# Design review: a minibinder against a cyanobacterial DUF2358 protein

Target, a DUF2358 domain-containing protein from Cyanobacteriota: MDILEQIRLDYERFPYDQSYHLYAEDVYFKDPLNQFRGVDRYRRMISFISHWFKDVDLQLHGIDYSSPSQIDTRWTLSWIAPVPWQPRMRIPGRSELGLGDDGKVISHIDYWDCSRLSVLKQLFAWRA

Starting 63-residue minibinder: MSYKEKLVALEKQIKEVEGIVKALGENSEESEPWRLFLKAFKEIREVLKVLVKAEEAEEARQQ

Backbone model:
Amino acid sequence: MDILEQIRLDYERFPYDQSYHLYAEDVYFKDPLNQFRGVDRYRRMISFISHWFKDVDLQLHGIDYSSPSQIDTRWTLSWIAPVPWQPRMRIPGRSELGLGDDGKVISHIDYWDCSRLSVLKQLFAWRA
Amino acid sequence: MSYKEKLVALEKQIKEVEGIVKALGENSEESEPWRLFLKAFKEIREVLKVLVKAEEAEEARQQ
């Protein structure tokens, strides 16, 4: 199965049934709030999202190679945050998936196409 | 919910998650995702405290 098609399916069913076999065991993950190594740690993060984030929707807008060794995605993630007042969060973003010599994902870096302030405003249910 | 009401509710949630972390083991691999959320909740709490203090200070000036 083509790697782009597998990632497309992963986005469609996020956070369930992710294709962890595409990832190197020591994959590097980074987003604006967190960074770590290890597919097992990545799997635990996804599992925690599936348990605590309600009504999760990861909408894929585009996926393509930006180089022979990098796949880029553009997306919008929305969910209900696990704080008592249950705000609806929405983050448009993109990911850079770096491929190693064996074709596995060796790095996964998320960027947000919105400011951290806009996220804070959403989190606190700002009325403006 | 007002900022004060959000703060009260969040303090209760932090207490509940702290109990879960303790039950799973504070240094265990099982508690790690919970400890990460607990850290995030505590950061959110600090922001709420600032918002509550600003709200209280503004109310006091109006008296």

The site on the target was largely hydrophobic. It comprised an aromatic patch (Phe48, Trp52, Phe53) bordered by Arg41 and Arg44, a loop from Pro82 to Trp85, and a neighboring patch around Leu123 and Phe124. The binder's first helix lay against the loop, while its second ran from the arginines across the aromatic patch to Phe124.

Binding was never measured; all structures and outcomes here are computed predictions. Each design was built on the best one so far, called the reference, and compared with it.

## The Trp85 loop

K6L was predicted to be severely damaging. Lys6, in the binder's first helix, had rested against target Trp85, and with leucine there the binder could not be placed reliably. Lysine's reach or charge may have mattered more beside this ring than added hydrophobicity.

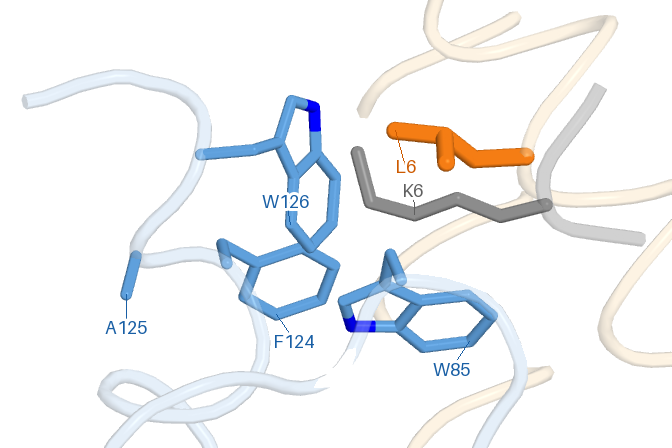
K6L beside target Trp85 and Phe124, with the old side chain gray, the new one orange and target residues blue. These views use one predicted model apiece and draw its polar contacts as dashes; the text follows the consensus of the predictions, so the two can differ.

Combining K6Q, A9I, L10F and L51K also came out as severely damaging, with no dependable binding mode predicted. Binder Lys6 and Ala9 had met target Trp85 and Pro84, while Leu10 grazed that loop and Leu51 grazed target Phe124. Larger residues at 9 and 10 may have crowded the loop, but no substitution was isolated.

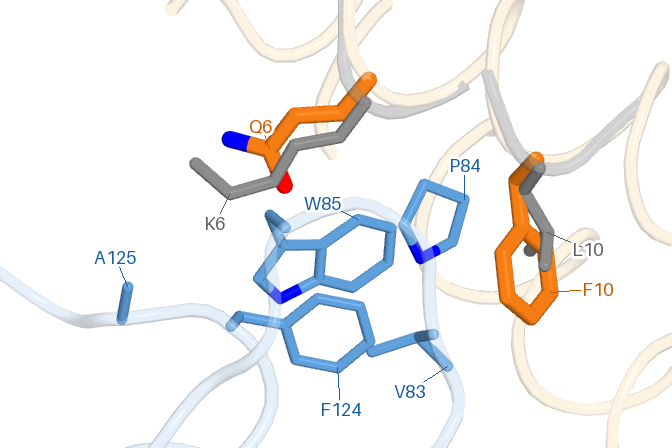
L10F and K6Q, overlaid on the earlier pose, near target Pro84, Trp85 and Phe124.

## The aromatic patch and its arginines

P33W was predicted to be advantageous and became the reference. In the binder's second helix, proline had touched only target Phe48; tryptophan reached target Arg44 too, and binder Leu10 settled against target Trp85. The broad indole plausibly covered more of this aromatic and cationic surface.

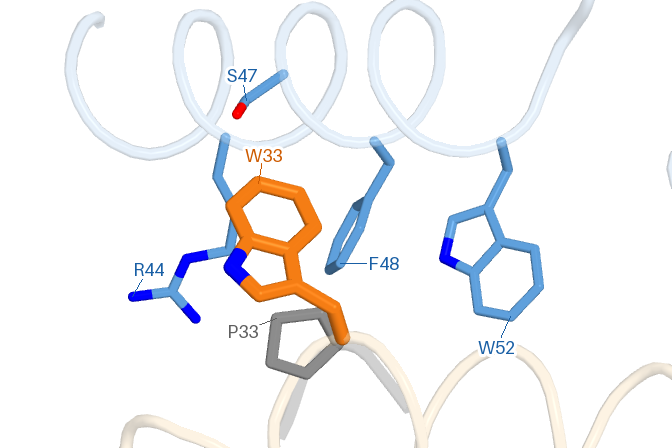
P33W near target Arg44 and Phe48, with the old binder overlaid on the new pose.

The reversion W33P, paired with W34Y, was predicted to be tolerated, leaving the reference unchanged. Binder Pro33 gave up target Arg44 and Phe48 and only brushed Trp52, which Tyr34 contacted as Trp34 had. Binder Leu10, Glu32 and Phe37 also lost contacts. The contacts did not explain why these losses cost so little.

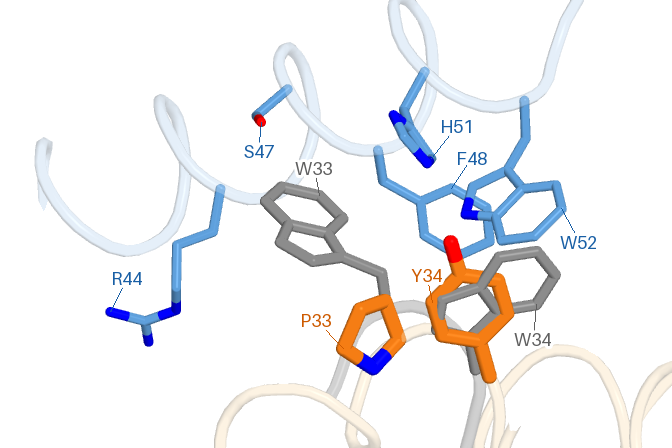
W33P and W34Y near target Arg44, Phe48 and Trp52.

For E32V, the prediction was damaging. Binder Glu32 formed a salt bridge with target Arg44 in the reference, whereas valine found no lasting partner. A short, branched, nonpolar side chain probably suited neither the helix nor this charged rim.

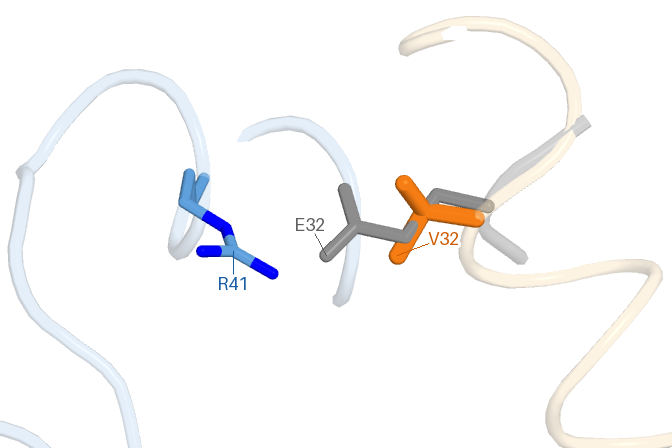
E32V near target Arg41, with the old binder overlaid on the new pose.

Together, F37M and V47Q were predicted to be tolerated and were not kept. Binder Met37 retained target Phe48 and Pro82 and traded Phe53 for Trp52, while Gln47 met target Phe124 as valine had. Binder Lys6 gained a hydrogen bond to the Phe124 backbone, and Glu32 lost its salt bridge. Flexible methionine seemed an adequate stand-in for the ring, although gains and losses may have canceled.

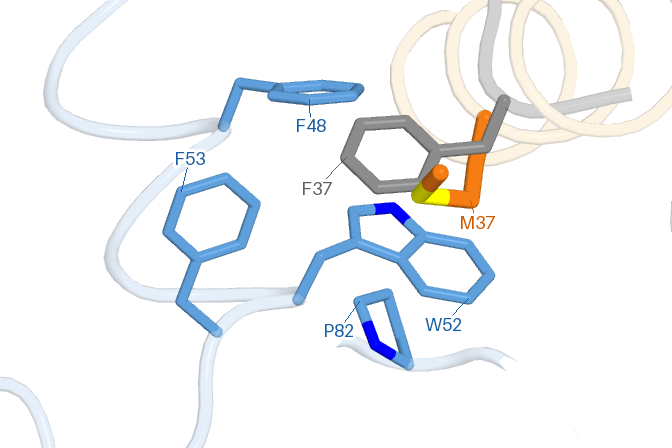
F37M among target Phe48, Trp52, Phe53 and Pro82.

## Around Trp85 and Phe124

L10K was predicted to be severely damaging. Binder Leu10 had lain against target Trp85, and the lysine variant had no credible placement. The likely cost was burying a charge against the nonpolar loop.

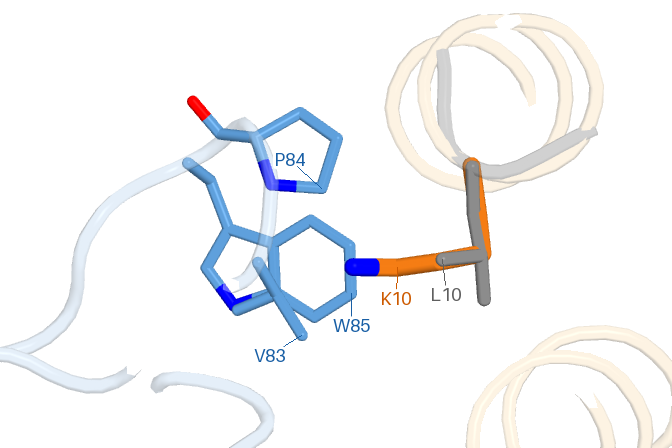
L10K, overlaid on the earlier pose, beside target Val83, Pro84 and Trp85.

Late in the second helix, L51Y was damaging in the prediction. Both leucine and tyrosine contacted target Phe124, and binder Glu29 gained contact with target Arg44, so the contacts offered no clear cause.

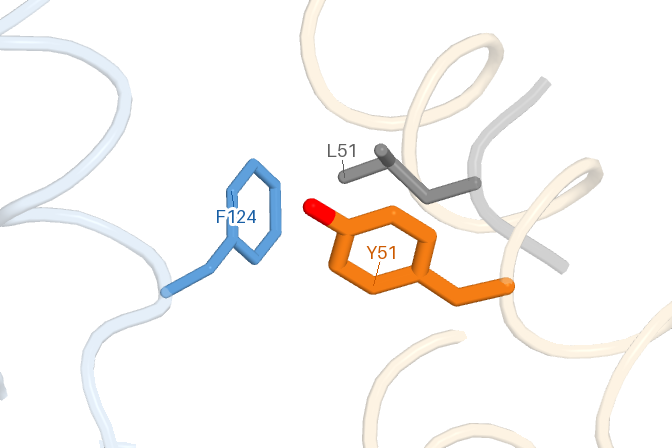
L51Y beside target Phe124.

A design carrying Y3A, A9I, E32M and F37M was predicted to be severely damaging. Binder Tyr3 had skimmed target Phe124 and Trp126, Ala9 had met target Pro84, Glu32 had paired with target Arg44, and Phe37 had sat on the aromatic patch. No reliable complex remained. Since F37M had been tolerated in another combination, suspicion fell more on the other three, without singling one out.

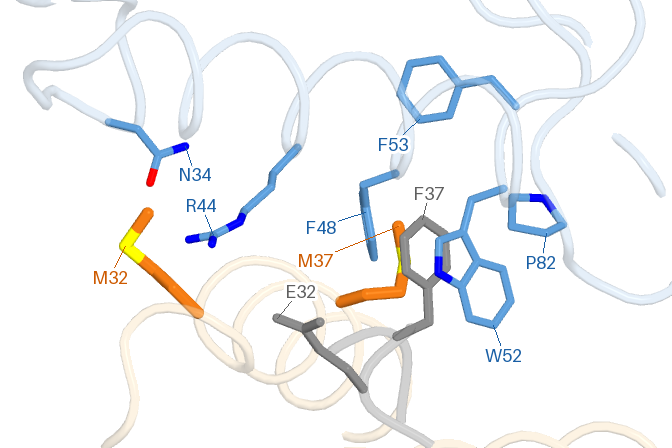
F37M and E32M with target Arg44, Phe48, Trp52 and Pro82.

On its own, K6Q was predicted to be damaging. Glutamine kept the contact with target Trp85 and added a hydrogen bond to the target Phe124 backbone, while binder Phe37 lost target Phe53. Taken with K6L, this suggested that a positive charge near the Trp85 ring was worth more than the new bond.

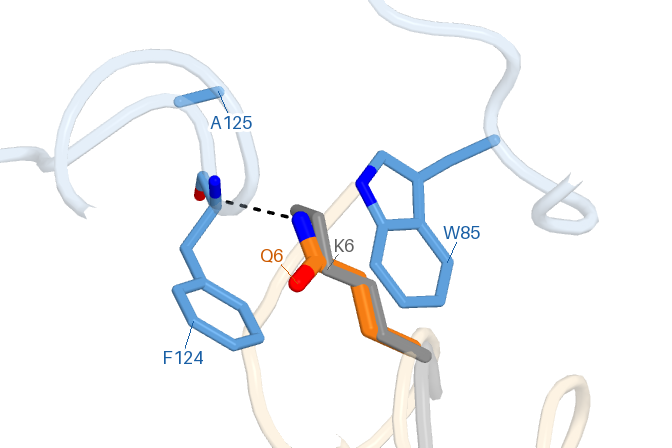
K6Q beside target Trp85, Phe124 and Ala125.

The set Y3F, A9L, F41L and L48F also gave a damaging prediction. Binder Leu9 still met target Pro84, and the new phenylalanine at 48 still met target Trp85 and Phe124, but Phe3 had no stable partner and Leu41 only grazed target Val83. Binder Met1 and Leu10 both left Trp85. That loosening along the loop may have outweighed new contacts made by binder Lys6 and Ile20.

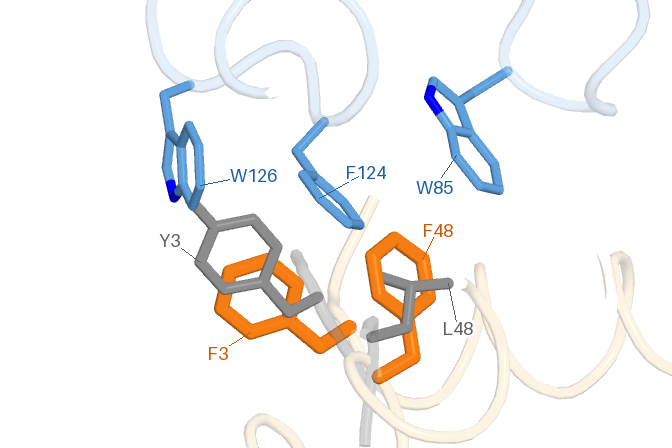
L48F and Y3F near target Trp85, Phe124 and Trp126.

L36F with L48F was predicted to be severely damaging, and no trustworthy arrangement emerged. Binder Leu36 had made no regular target contact, whereas Leu48 had fitted against target Trp85 and Phe124. A ring at 48 may have been too bulky there, though it was never tested alone.

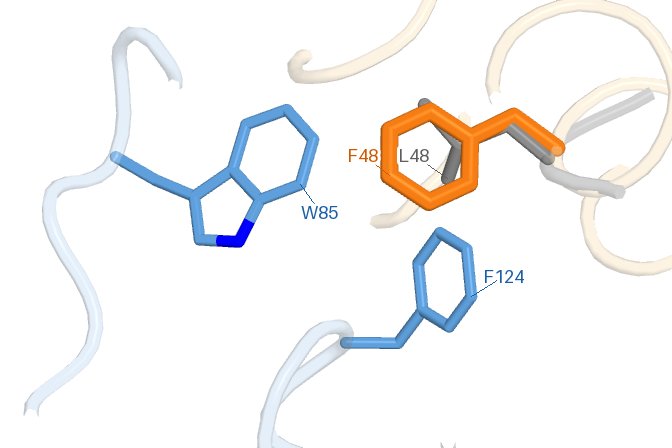
L48F, overlaid on the earlier pose, beside target Trp85 and Phe124.

## From Trp52 to the loop prolines

W34L was predicted to be advantageous and joined P33W in the reference. Binder Trp34 had contacted only target Trp52; leucine reached both Phe48 and Trp52, and binder Glu29 came against target Arg44. The smaller side chain perhaps nested more easily against the two rings.

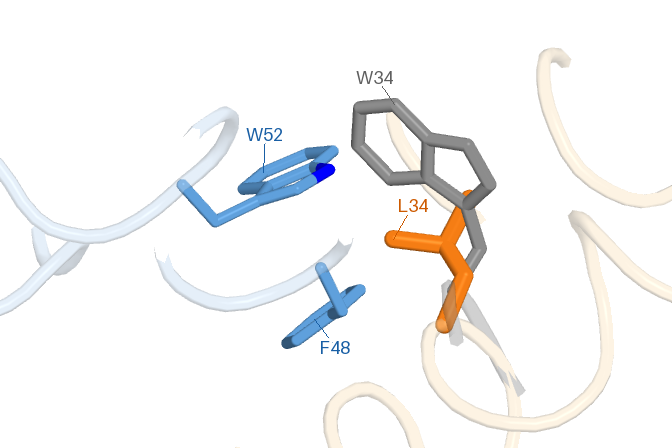
W34L beside target Phe48 and Trp52, with the old binder overlaid on the new pose.

The pair F37Y and F41L was also advantageous by prediction, and both were carried forward. Binder Tyr37 kept target Phe48 and Pro82, exchanged Phe53 for Trp52, and hydrogen-bonded to the Pro82 backbone. Binder Leu41 only skimmed target Pro82 and Val83, where phenylalanine had packed. Elsewhere, binder Ile20 gained target Trp52 and Leu34 lost target Phe48. The tyrosine hydroxyl was a plausible source of the gain, but the substitutions were not separated.

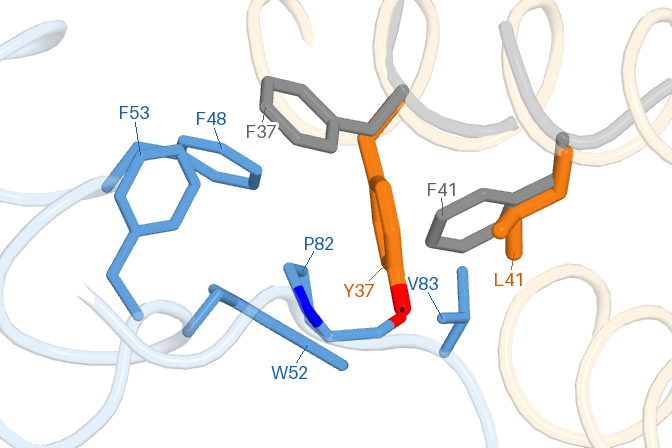
F37Y and F41L among target Phe48, Trp52, Pro82 and Val83.

Introducing I20R, Y37I, I44D and L48I was predicted to be severely damaging. Binder Arg20 lost target Trp52, and Ile37 lost target Pro82 along with the hydrogen bond. Binder Asp44 and Ile48 held only target Phe124, both having left Trp85. The binder shifted, and its salt bridges to the target arginines broke. Placing charges against hydrophobic surfaces probably contributed.

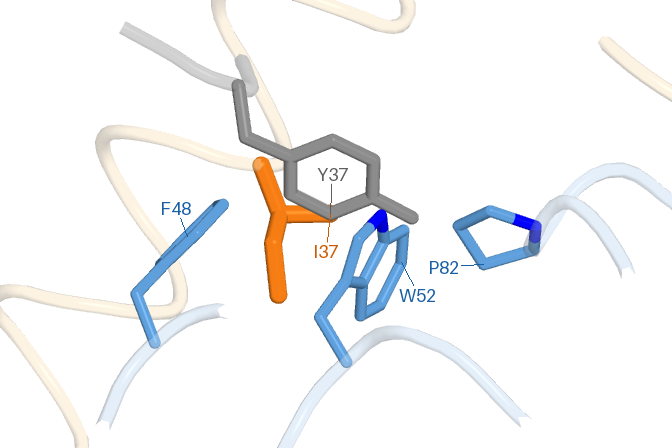
Y37I beside target Phe48, Trp52 and Pro82.

In the first helix, Q13L was predicted to be tolerated, and the reference stood. Leucine kept glutamine's contact with target Pro84 but could not hydrogen-bond to the Pro82 backbone. Either that bond mattered little or nonpolar packing made up for it.

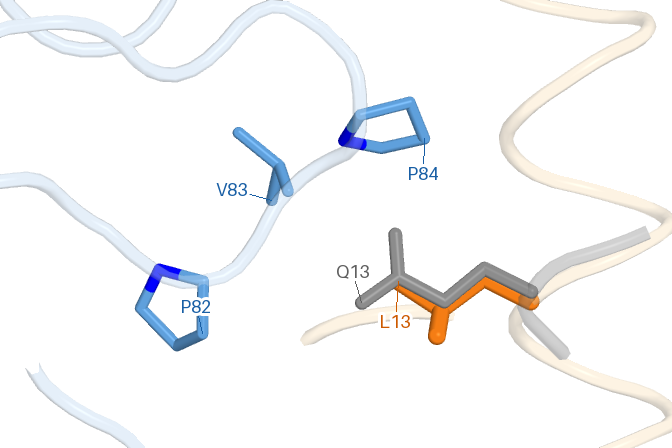
Q13L beside target Pro82, Val83 and Pro84.

K6R, Q13L, E32R and V47I were jointly predicted to be advantageous, and all were kept. Binder Arg6 stayed on target Trp85 and hydrogen-bonded to the Phe124 backbone, combining lysine's charge with the bond seen for glutamine. Binder Leu13 again kept target Pro84 without the hydrogen bond, Met1 gained Pro84, and Ile47 retained target Phe124. Binder Arg32 lay against target Arg41 despite their like charges, where Glu32 had by then formed a salt bridge. Binder Glu29 moved its own bridge from target Arg44 to Arg41, possibly easing the repulsion. No single substitution could be credited.

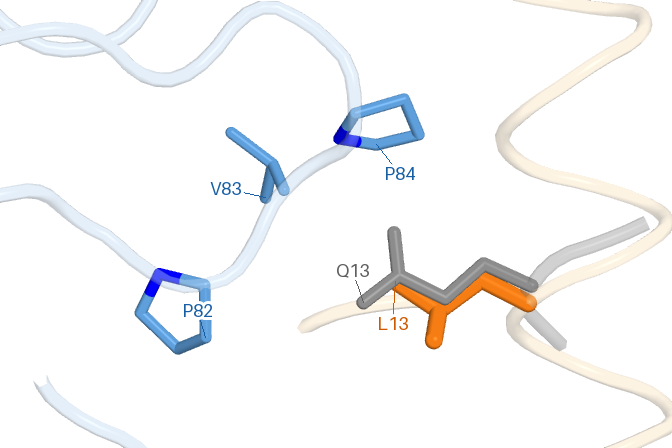
Q13L in the combined design, with target Pro82, Val83 and Pro84.

## The whole interface

That last design was the best overall and was predicted to be far better than the start, with a confidently modeled interface. It carried K6R, Q13L, E32R, P33W, W34L, F37Y, F41L and V47I.

Final sequence: MSYKERLVALEKLIKEVEGIVKALGENSEESRWLRLYLKALKEIREILKVLVKAEEAEEARQQ

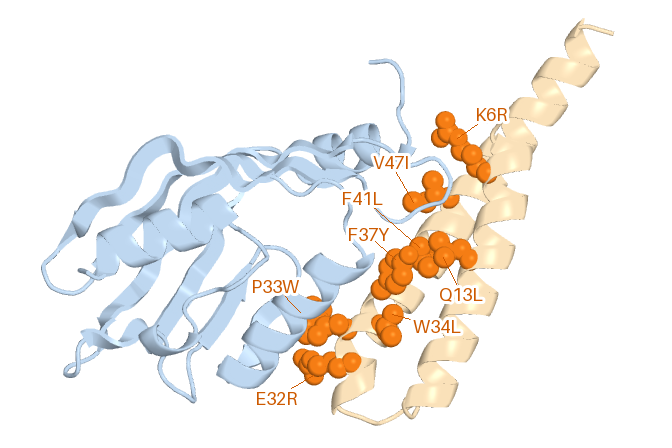
The final complex, with the target pale blue, the binder pale orange and side chains that differ from the start as orange spheres.

On the target's aromatic patch, the predictions favored tryptophan at binder position 33 and leucine at 34, the two gains shown by single substitutions. Trp33 ultimately spanned target Asn34, Phe36, Arg44, Met45 and Phe48. Tyrosine at 37, favored together with leucine at 41, linked the patch to the target Pro82 backbone.

Along the target loop and Phe124, they favored a long, positively charged residue at binder position 6, and the best design held aliphatic side chains at 9, 10, 44, 48 and 51. Positions 13 and 47 accepted either glutamine or an aliphatic residue. Facing the target arginines, position 32 did best with a long, charged side chain, although arginine was tested only in combination and with binder Glu29 nearby.

The predictions argued against leucine or glutamine at 6, lysine at 10, valine at 32 and tyrosine at 51. Larger residues at 9, phenylalanine at 48 and charges at 20 or 44 were also suspect, on the weaker evidence of combined substitutions.